Student: The target is a lysozyme from cyanobacteria. What is the site like?

Tutor: It is mostly helical, with hydrophobic patches among charged side chains. All structures and outcomes here are computed predictions, untested by experiment.

Student: The target sequence is: MGYGHTGTVKSGMKITEAQAEQRLKRELKKFEIAVENALKTSVNDNQFSALVSFTFNLGSDNLRRSTLLQLLNNGKTQQAADEFLKWNQAGRQVLKGLTFRRQAERALFLGEDWRPFRDDNG

The starting 64-residue minibinder is: MDEEELEILDKVFERYADRFLEHEEELHKRQPRRRGTKGLIEMFKSDPELRRSYAKAFLKRMNA

Predict how Arg19Tyr + Tyr54Ile in the binder affects target engagement.

Tutor: Arg19 forms a salt bridge with target Glu21, while Tyr54 hydrogen-bonds to target Ser53 and lies against Phe56 and Arg101. Predicted engagement is weaker. Tyr19 finds no lasting partner and Ile54 keeps only Phe56, so lost polar contacts may be responsible.

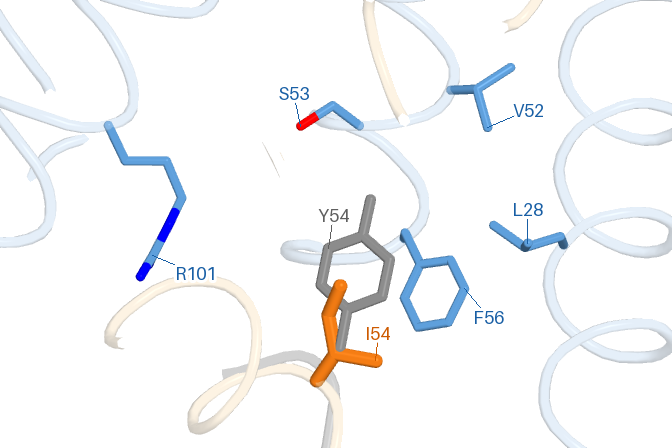
Tyr54Ile, with the old side chain gray, the new one orange, and target residues including Ser53, Phe56 and Arg101 blue. Only one of the repeated predictions is pictured each time, with dashes for its possible hydrogen bonds; the description keeps to bonds found in a majority of the models.

Student: Should I expect Glu49Ile + Tyr54Glu to boost binding?

Tutor: Unlike Tyr54, Glu49 has no stable contact. Expect a large decline. Ile49 reaches target Asp119, Asp120 and Asn121, and Glu54 pairs with Arg101 but loses target Ser53. A charge probably substitutes poorly for the ring's packing and hydrogen bond.

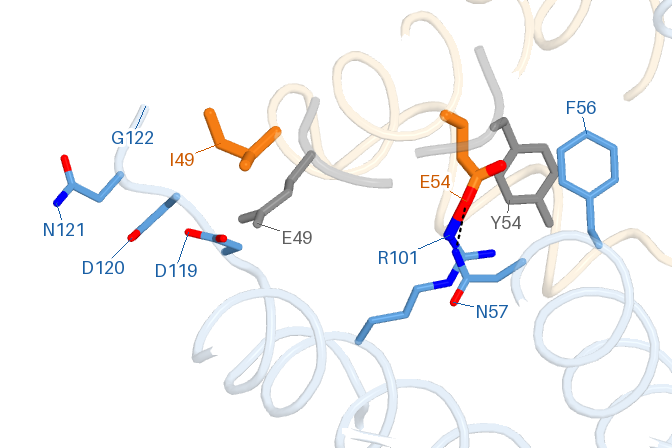
Tyr54Glu + Glu49Ile with target Phe56, Arg101 and Asp119.

Student: Does the Ser53Gln + Arg61Pro candidate outperform the starting design?

Tutor: Binder Ser53 hydrogen-bonds to target Arg101; Arg61 engages target Glu27, Phe31 and the Phe56 backbone. The candidate is predicted to underperform badly. No reliable pose emerges, though proline plausibly disrupts the binder's third helix.

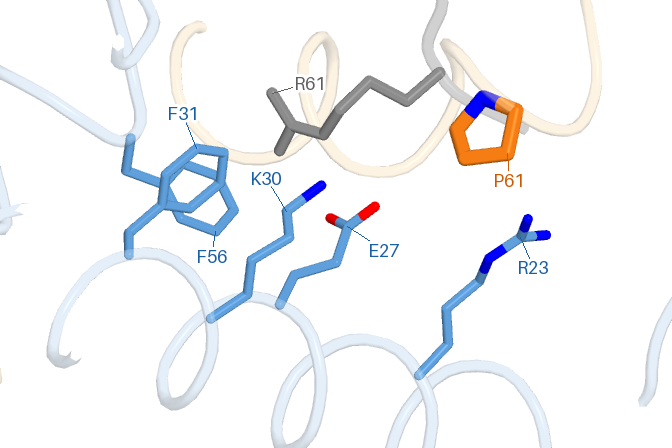
Arg61Pro, overlaid on the earlier pose, with target Glu27, Phe31 and Phe56.

Student: Where does Met43Tyr + Phe58Leu stand against the start?

Tutor: Met43 sits against target Ala104, Leu108 and Trp114, and Phe58 against target Arg23, Leu24 and Glu27. It is predicted to be about level, so the start stays. Tyr43 loses Leu108 and Leu58 loses Glu27; the contacts don't explain why this is tolerated.

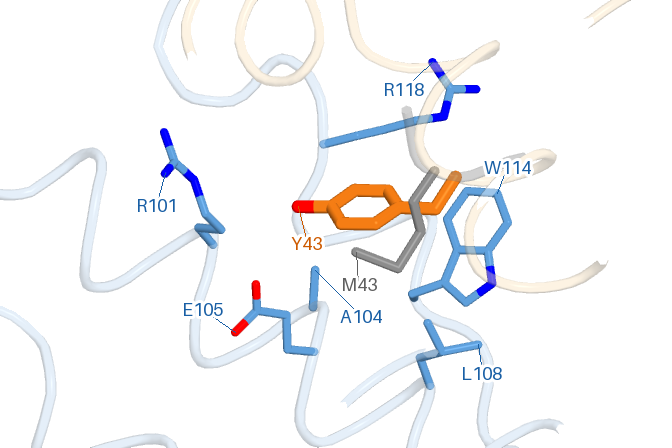
Met43Tyr with target Ala104, Leu108 and Trp114.

Student: If the binder carried Glu49Leu + Arg61Tyr, would binding get stronger?

Tutor: Glu49 is free, while Arg61 pairs with target Glu27. Predicted binding stays about the same, and neither replacement is kept. Leu49 grazes target Asp119. Tyr61 loses the salt bridge but retains target Phe31 and the Phe56 backbone bond, which may suffice.

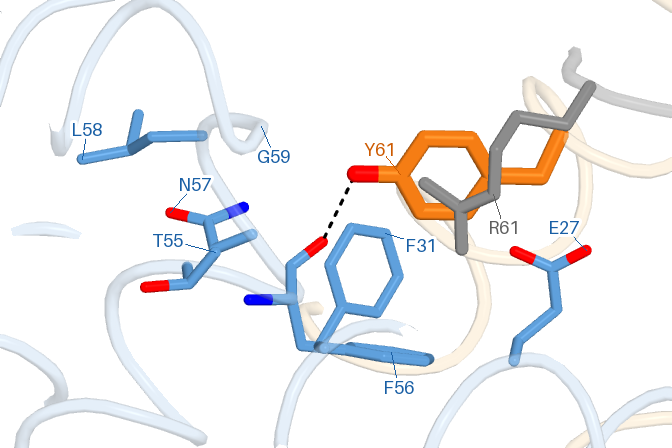
Arg61Tyr with target Glu27, Phe31 and Phe56.

Student: Does Tyr54Ile + Arg61Ile compromise recognition?

Tutor: The original residues hydrogen-bond to target Ser53 and the Phe56 backbone, respectively. Yes, modelled recognition suffers. Ile54 touches only target Phe56, and Ile61 just brushes Arg23. These shorter, nonpolar side chains probably lack the reach and bonding groups this patch suits.

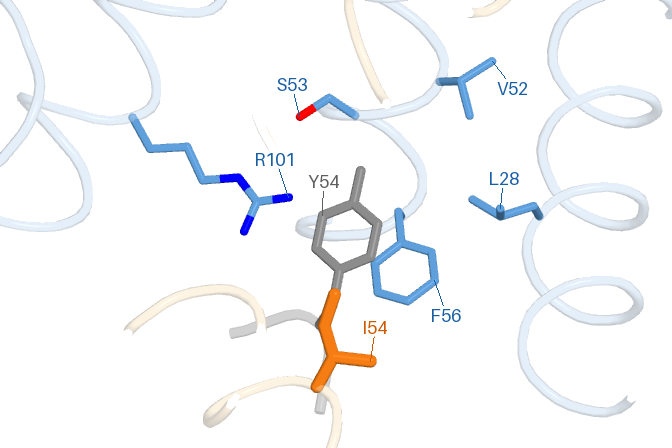
Tyr54Ile with target Ser53, Phe56 and Arg101.

Student: What would Gly36Tyr + Ala57Asp do to engagement?

Tutor: The backbone of Gly36, in the binder's loop, bonds to target Asp45; Ala57, in the third helix, hardly reaches target Phe56. Predicted engagement is stronger, making this the best design so far. Tyr36 keeps the backbone bond. Asp57 meets target Phe56, hydrogen-bonds to Asn57 and forms a salt bridge with Arg101. That polar network is the likelier cause, though neither replacement is isolated.

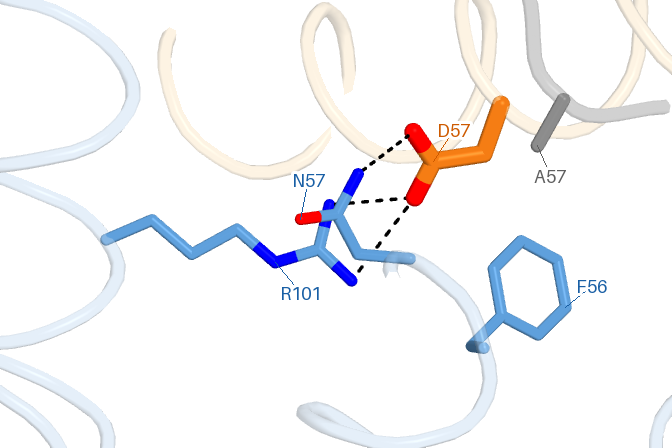
Ala57Asp with target Phe56, Asn57 and Arg101.

Student: On that design, should I expect a boost from Phe13Trp + Tyr16Trp?

Tutor: In the first helix, Phe13 touches target Leu24 and Phe56, and Tyr16 lies along target Glu21, Leu24, Lys25 and Leu28. No, expect a steep decline. Trp16 keeps those partners, while Trp13 trades Phe56 for a bond to the target's Ala20 backbone. Other packing disappears, suggesting that the larger rings crowd the interface.

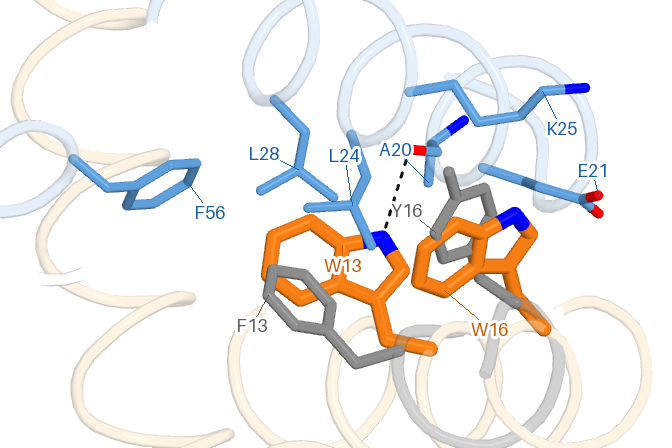
Phe13Trp + Tyr16Trp with target Ala20, Leu24, Leu28 and Phe56.

Student: Is it fair to say Thr37Ile + Ser53Gln outperforms the best design so far?

Tutor: Thr37 rests on target Glu32 and Phe48, and binder Ser53 bonds to target Arg101. Yes, it is predicted to do better, and both replacements carry forward. Ile37 adds target Leu28 and Val52, apparently filling a hydrophobic patch. The longer Gln53 lies against target Arg101 and bonds to the Gly97 backbone. Either could contribute.

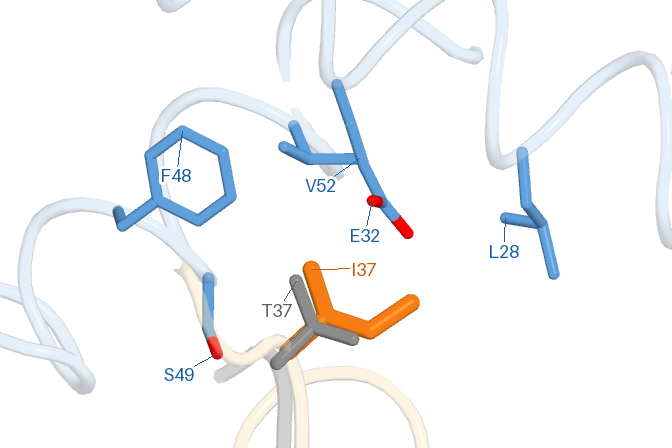
Thr37Ile with target Leu28, Glu32, Phe48 and Val52.

Student: Where does Arg33Met + Arg35Lys stand relative to that design?

Tutor: In the loop, Arg33 has no regular partner and Arg35 touches target Phe48. The prediction puts it about level, so it is not adopted. Met33 stays unengaged, while Lys35 adds target Asn44 and a bond to the Val43 backbone. Extra contacts need not bring a gain.

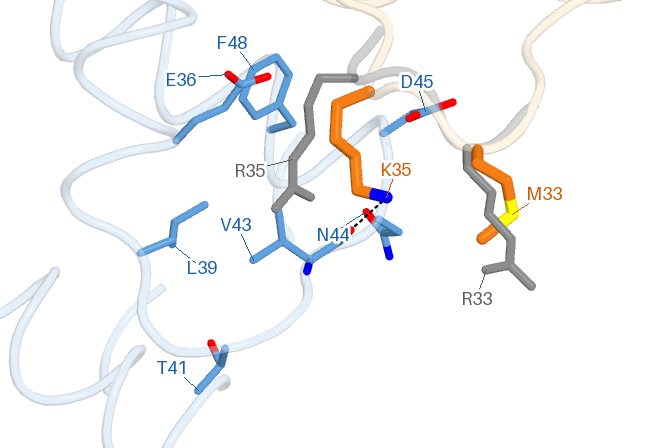
Arg33Met + Arg35Lys with target Val43, Asn44 and Phe48.

Student: Would binding strengthen with Glu5Asp + Tyr16Glu?

Tutor: Glu5 touches target Gly12 and Met13, bonding to the latter's backbone; Tyr16 covers target Leu24, Lys25 and Leu28. No, predicted binding weakens sharply. Asp5 keeps only Met13. Glu16 pairs with Lys25 but loses Leu28 and approaches target Glu21, so repulsion and lost packing may outweigh the salt bridge.

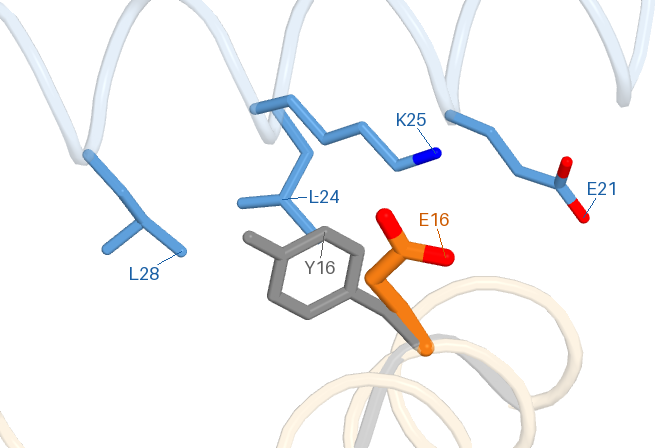
Tyr16Glu with target Glu21, Leu24, Lys25 and Leu28.

Student: Does Tyr16Val + Arg35Lys impair recognition?

Tutor: Tyr16 spans that same target helix, and Arg35 meets target Phe48. Yes, recognition is predicted to fall. Lys35 again bonds to target Val43, while Val16 reaches only target Glu21 and Leu24. Since Lys35 is tolerated in the earlier candidate, valine's smaller surface is the likelier problem.

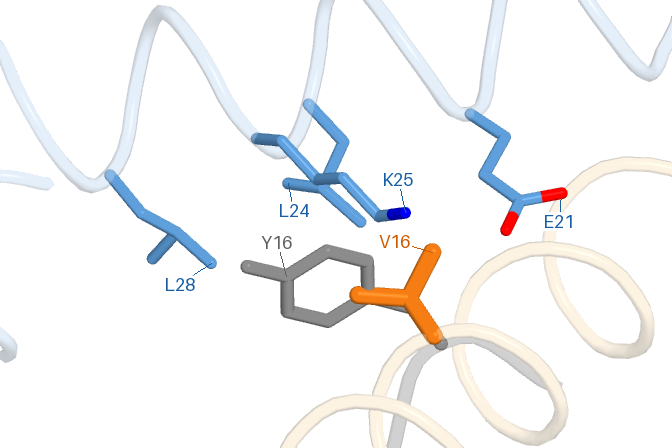
Tyr16Val with target Glu21, Leu24, Lys25 and Leu28.

Student: Predict the consequence of Ser46Ala + Asp47Tyr for engagement.

Tutor: Both original residues touch target Trp114; Asp47 also meets target Phe100 and pairs with Arg118. Computed engagement is weaker. Ala46 keeps Trp114, and Tyr47 bonds to the target backbone at Trp114 and Arg115. Those bonds may not repay the lost salt bridge.

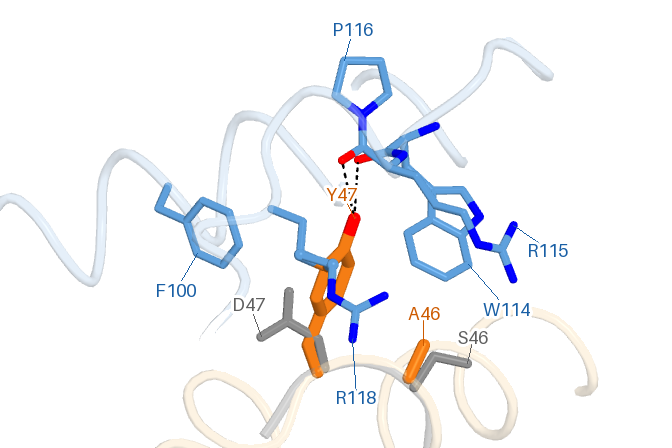
Ser46Ala + Asp47Tyr with target Trp114, Arg115 and Arg118.

Student: Is Glu5Tyr + Pro48Tyr likely to boost binding?

Tutor: Glu5 holds the target loop at Gly12 and Met13, while Pro48 skims target Arg118. No, expect a decline. Tyr5 shifts to target Lys10, Tyr48 makes no lasting contact, and binder Ile8 loses target Met13 and Glu17. The start of the first helix seems to loosen.

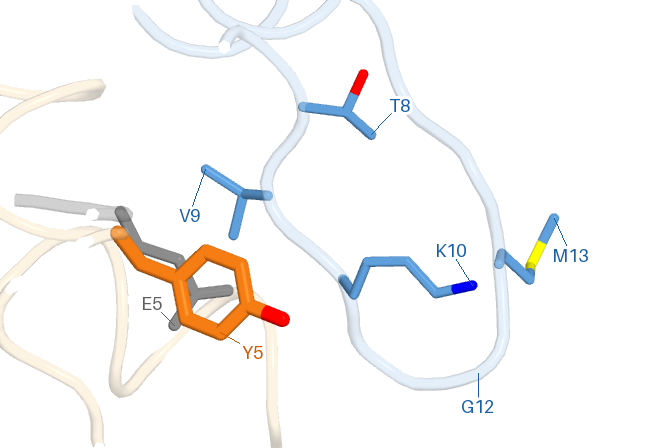
Glu5Tyr with target Lys10, Gly12 and Met13.

Student: Does Leu9Lys + Phe58Gln outperform the best design so far?

Tutor: Leu9 contacts target Met13, and Phe58 lies over target Ala20, Arg23, Leu24 and Glu27. It is predicted to underperform by a wide margin. Lys9 brings positive charge near Arg23, and Gln58 retains only Glu27. Polar side chains probably undo the hydrophobic packing here.

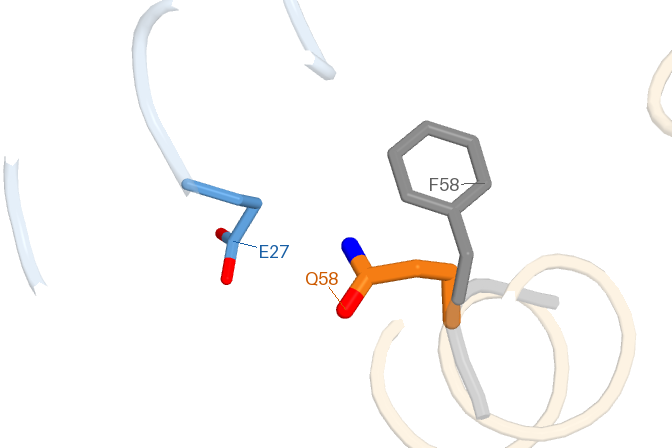
Phe58Gln with target Glu27, the old binder overlaid on the new pose.

Student: Where does the Arg35Gln + Asp57Ser candidate stand?

Tutor: Arg35 touches target Phe48; Asp57 engages target Phe56, Asn57 and Arg101. The prediction puts it far behind. Gln35 makes contacts much like the tolerated lysine's, while Ser57 keeps the Asn57 bond but loses the salt bridge to Arg101. That suggests the charge at binder position 57 matters.

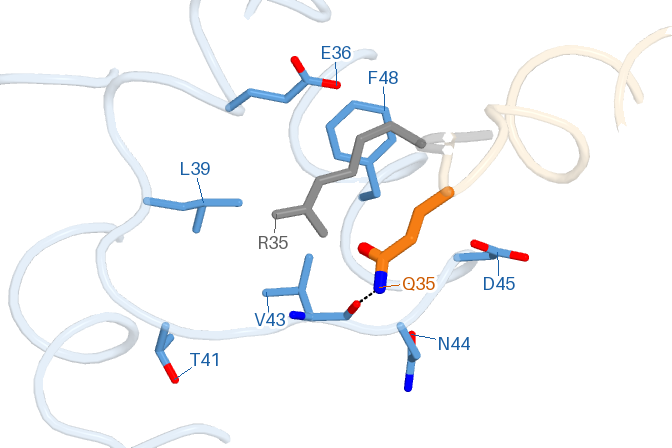
Arg35Gln with target Val43 and Phe48.

Student: If the binder carried Gln31Leu + Arg35Lys, would it bind more strongly?

Tutor: Gln31 has no persistent contact, and Arg35 rests on target Phe48. Yes, predicted binding strengthens, and both replacements are kept. Leu31 remains unengaged, while Lys35 keeps Phe48 and bonds to the target's Val43 backbone. That bond also appears in candidates that do not improve, so the contacts leave this gain unexplained.

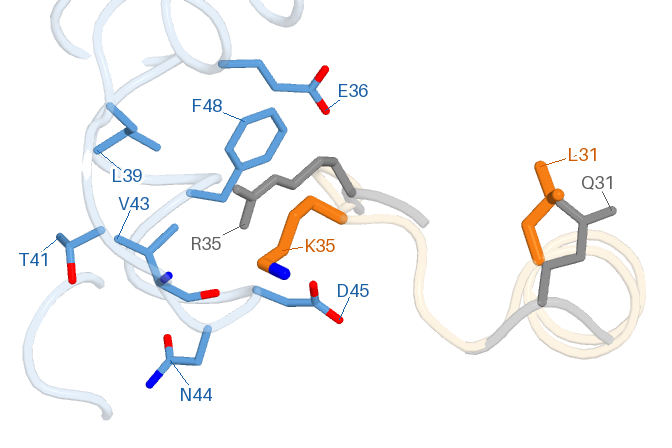
Gln31Leu + Arg35Lys with target Val43 and Phe48.

Student: Which design is best overall?

Tutor: The one carrying Gln31Leu + Arg35Lys + Gly36Tyr + Thr37Ile + Ser53Gln + Ala57Asp. It is predicted to be far better than the start, with a confidently modelled interface.

Its sequence is: MDEEELEILDKVFERYADRFLEHEEELHKRLPRRKYIKGLIEMFKSDPELRRQYAKDFLKRMNA

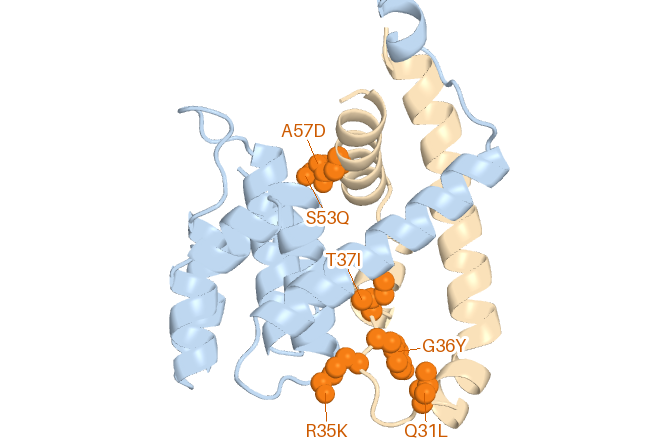
The final complex, with the target pale blue, the binder pale orange and the changed side chains as orange spheres.

Student: What does this target want from a binder?

Tutor: Replacements come in pairs, so individual preferences are inferences. The predictions favor hydrophobic coverage of target Met13, Leu24, Leu28, Phe48 and Val52, supplied by binder Leu9, Phe13, Tyr16, Ile37 and Phe58, with leucine tolerated at 58. Around target Phe56 and Arg101, they favor tyrosine at binder position 54, aspartate at 57, possibly glutamine at 53, and a long hydrogen-bonding side chain, arginine or tyrosine, at 61. Toward the edges, they favor binder Glu5 by target Met13 and binder Asp47 opposite target Arg118.

They disfavor charged or polar replacements at binder positions 9, 16 and 58, smaller side chains at 16 or 54, tryptophans at both 13 and 16, proline at 61, and loss of the negative charge at 47 or 57.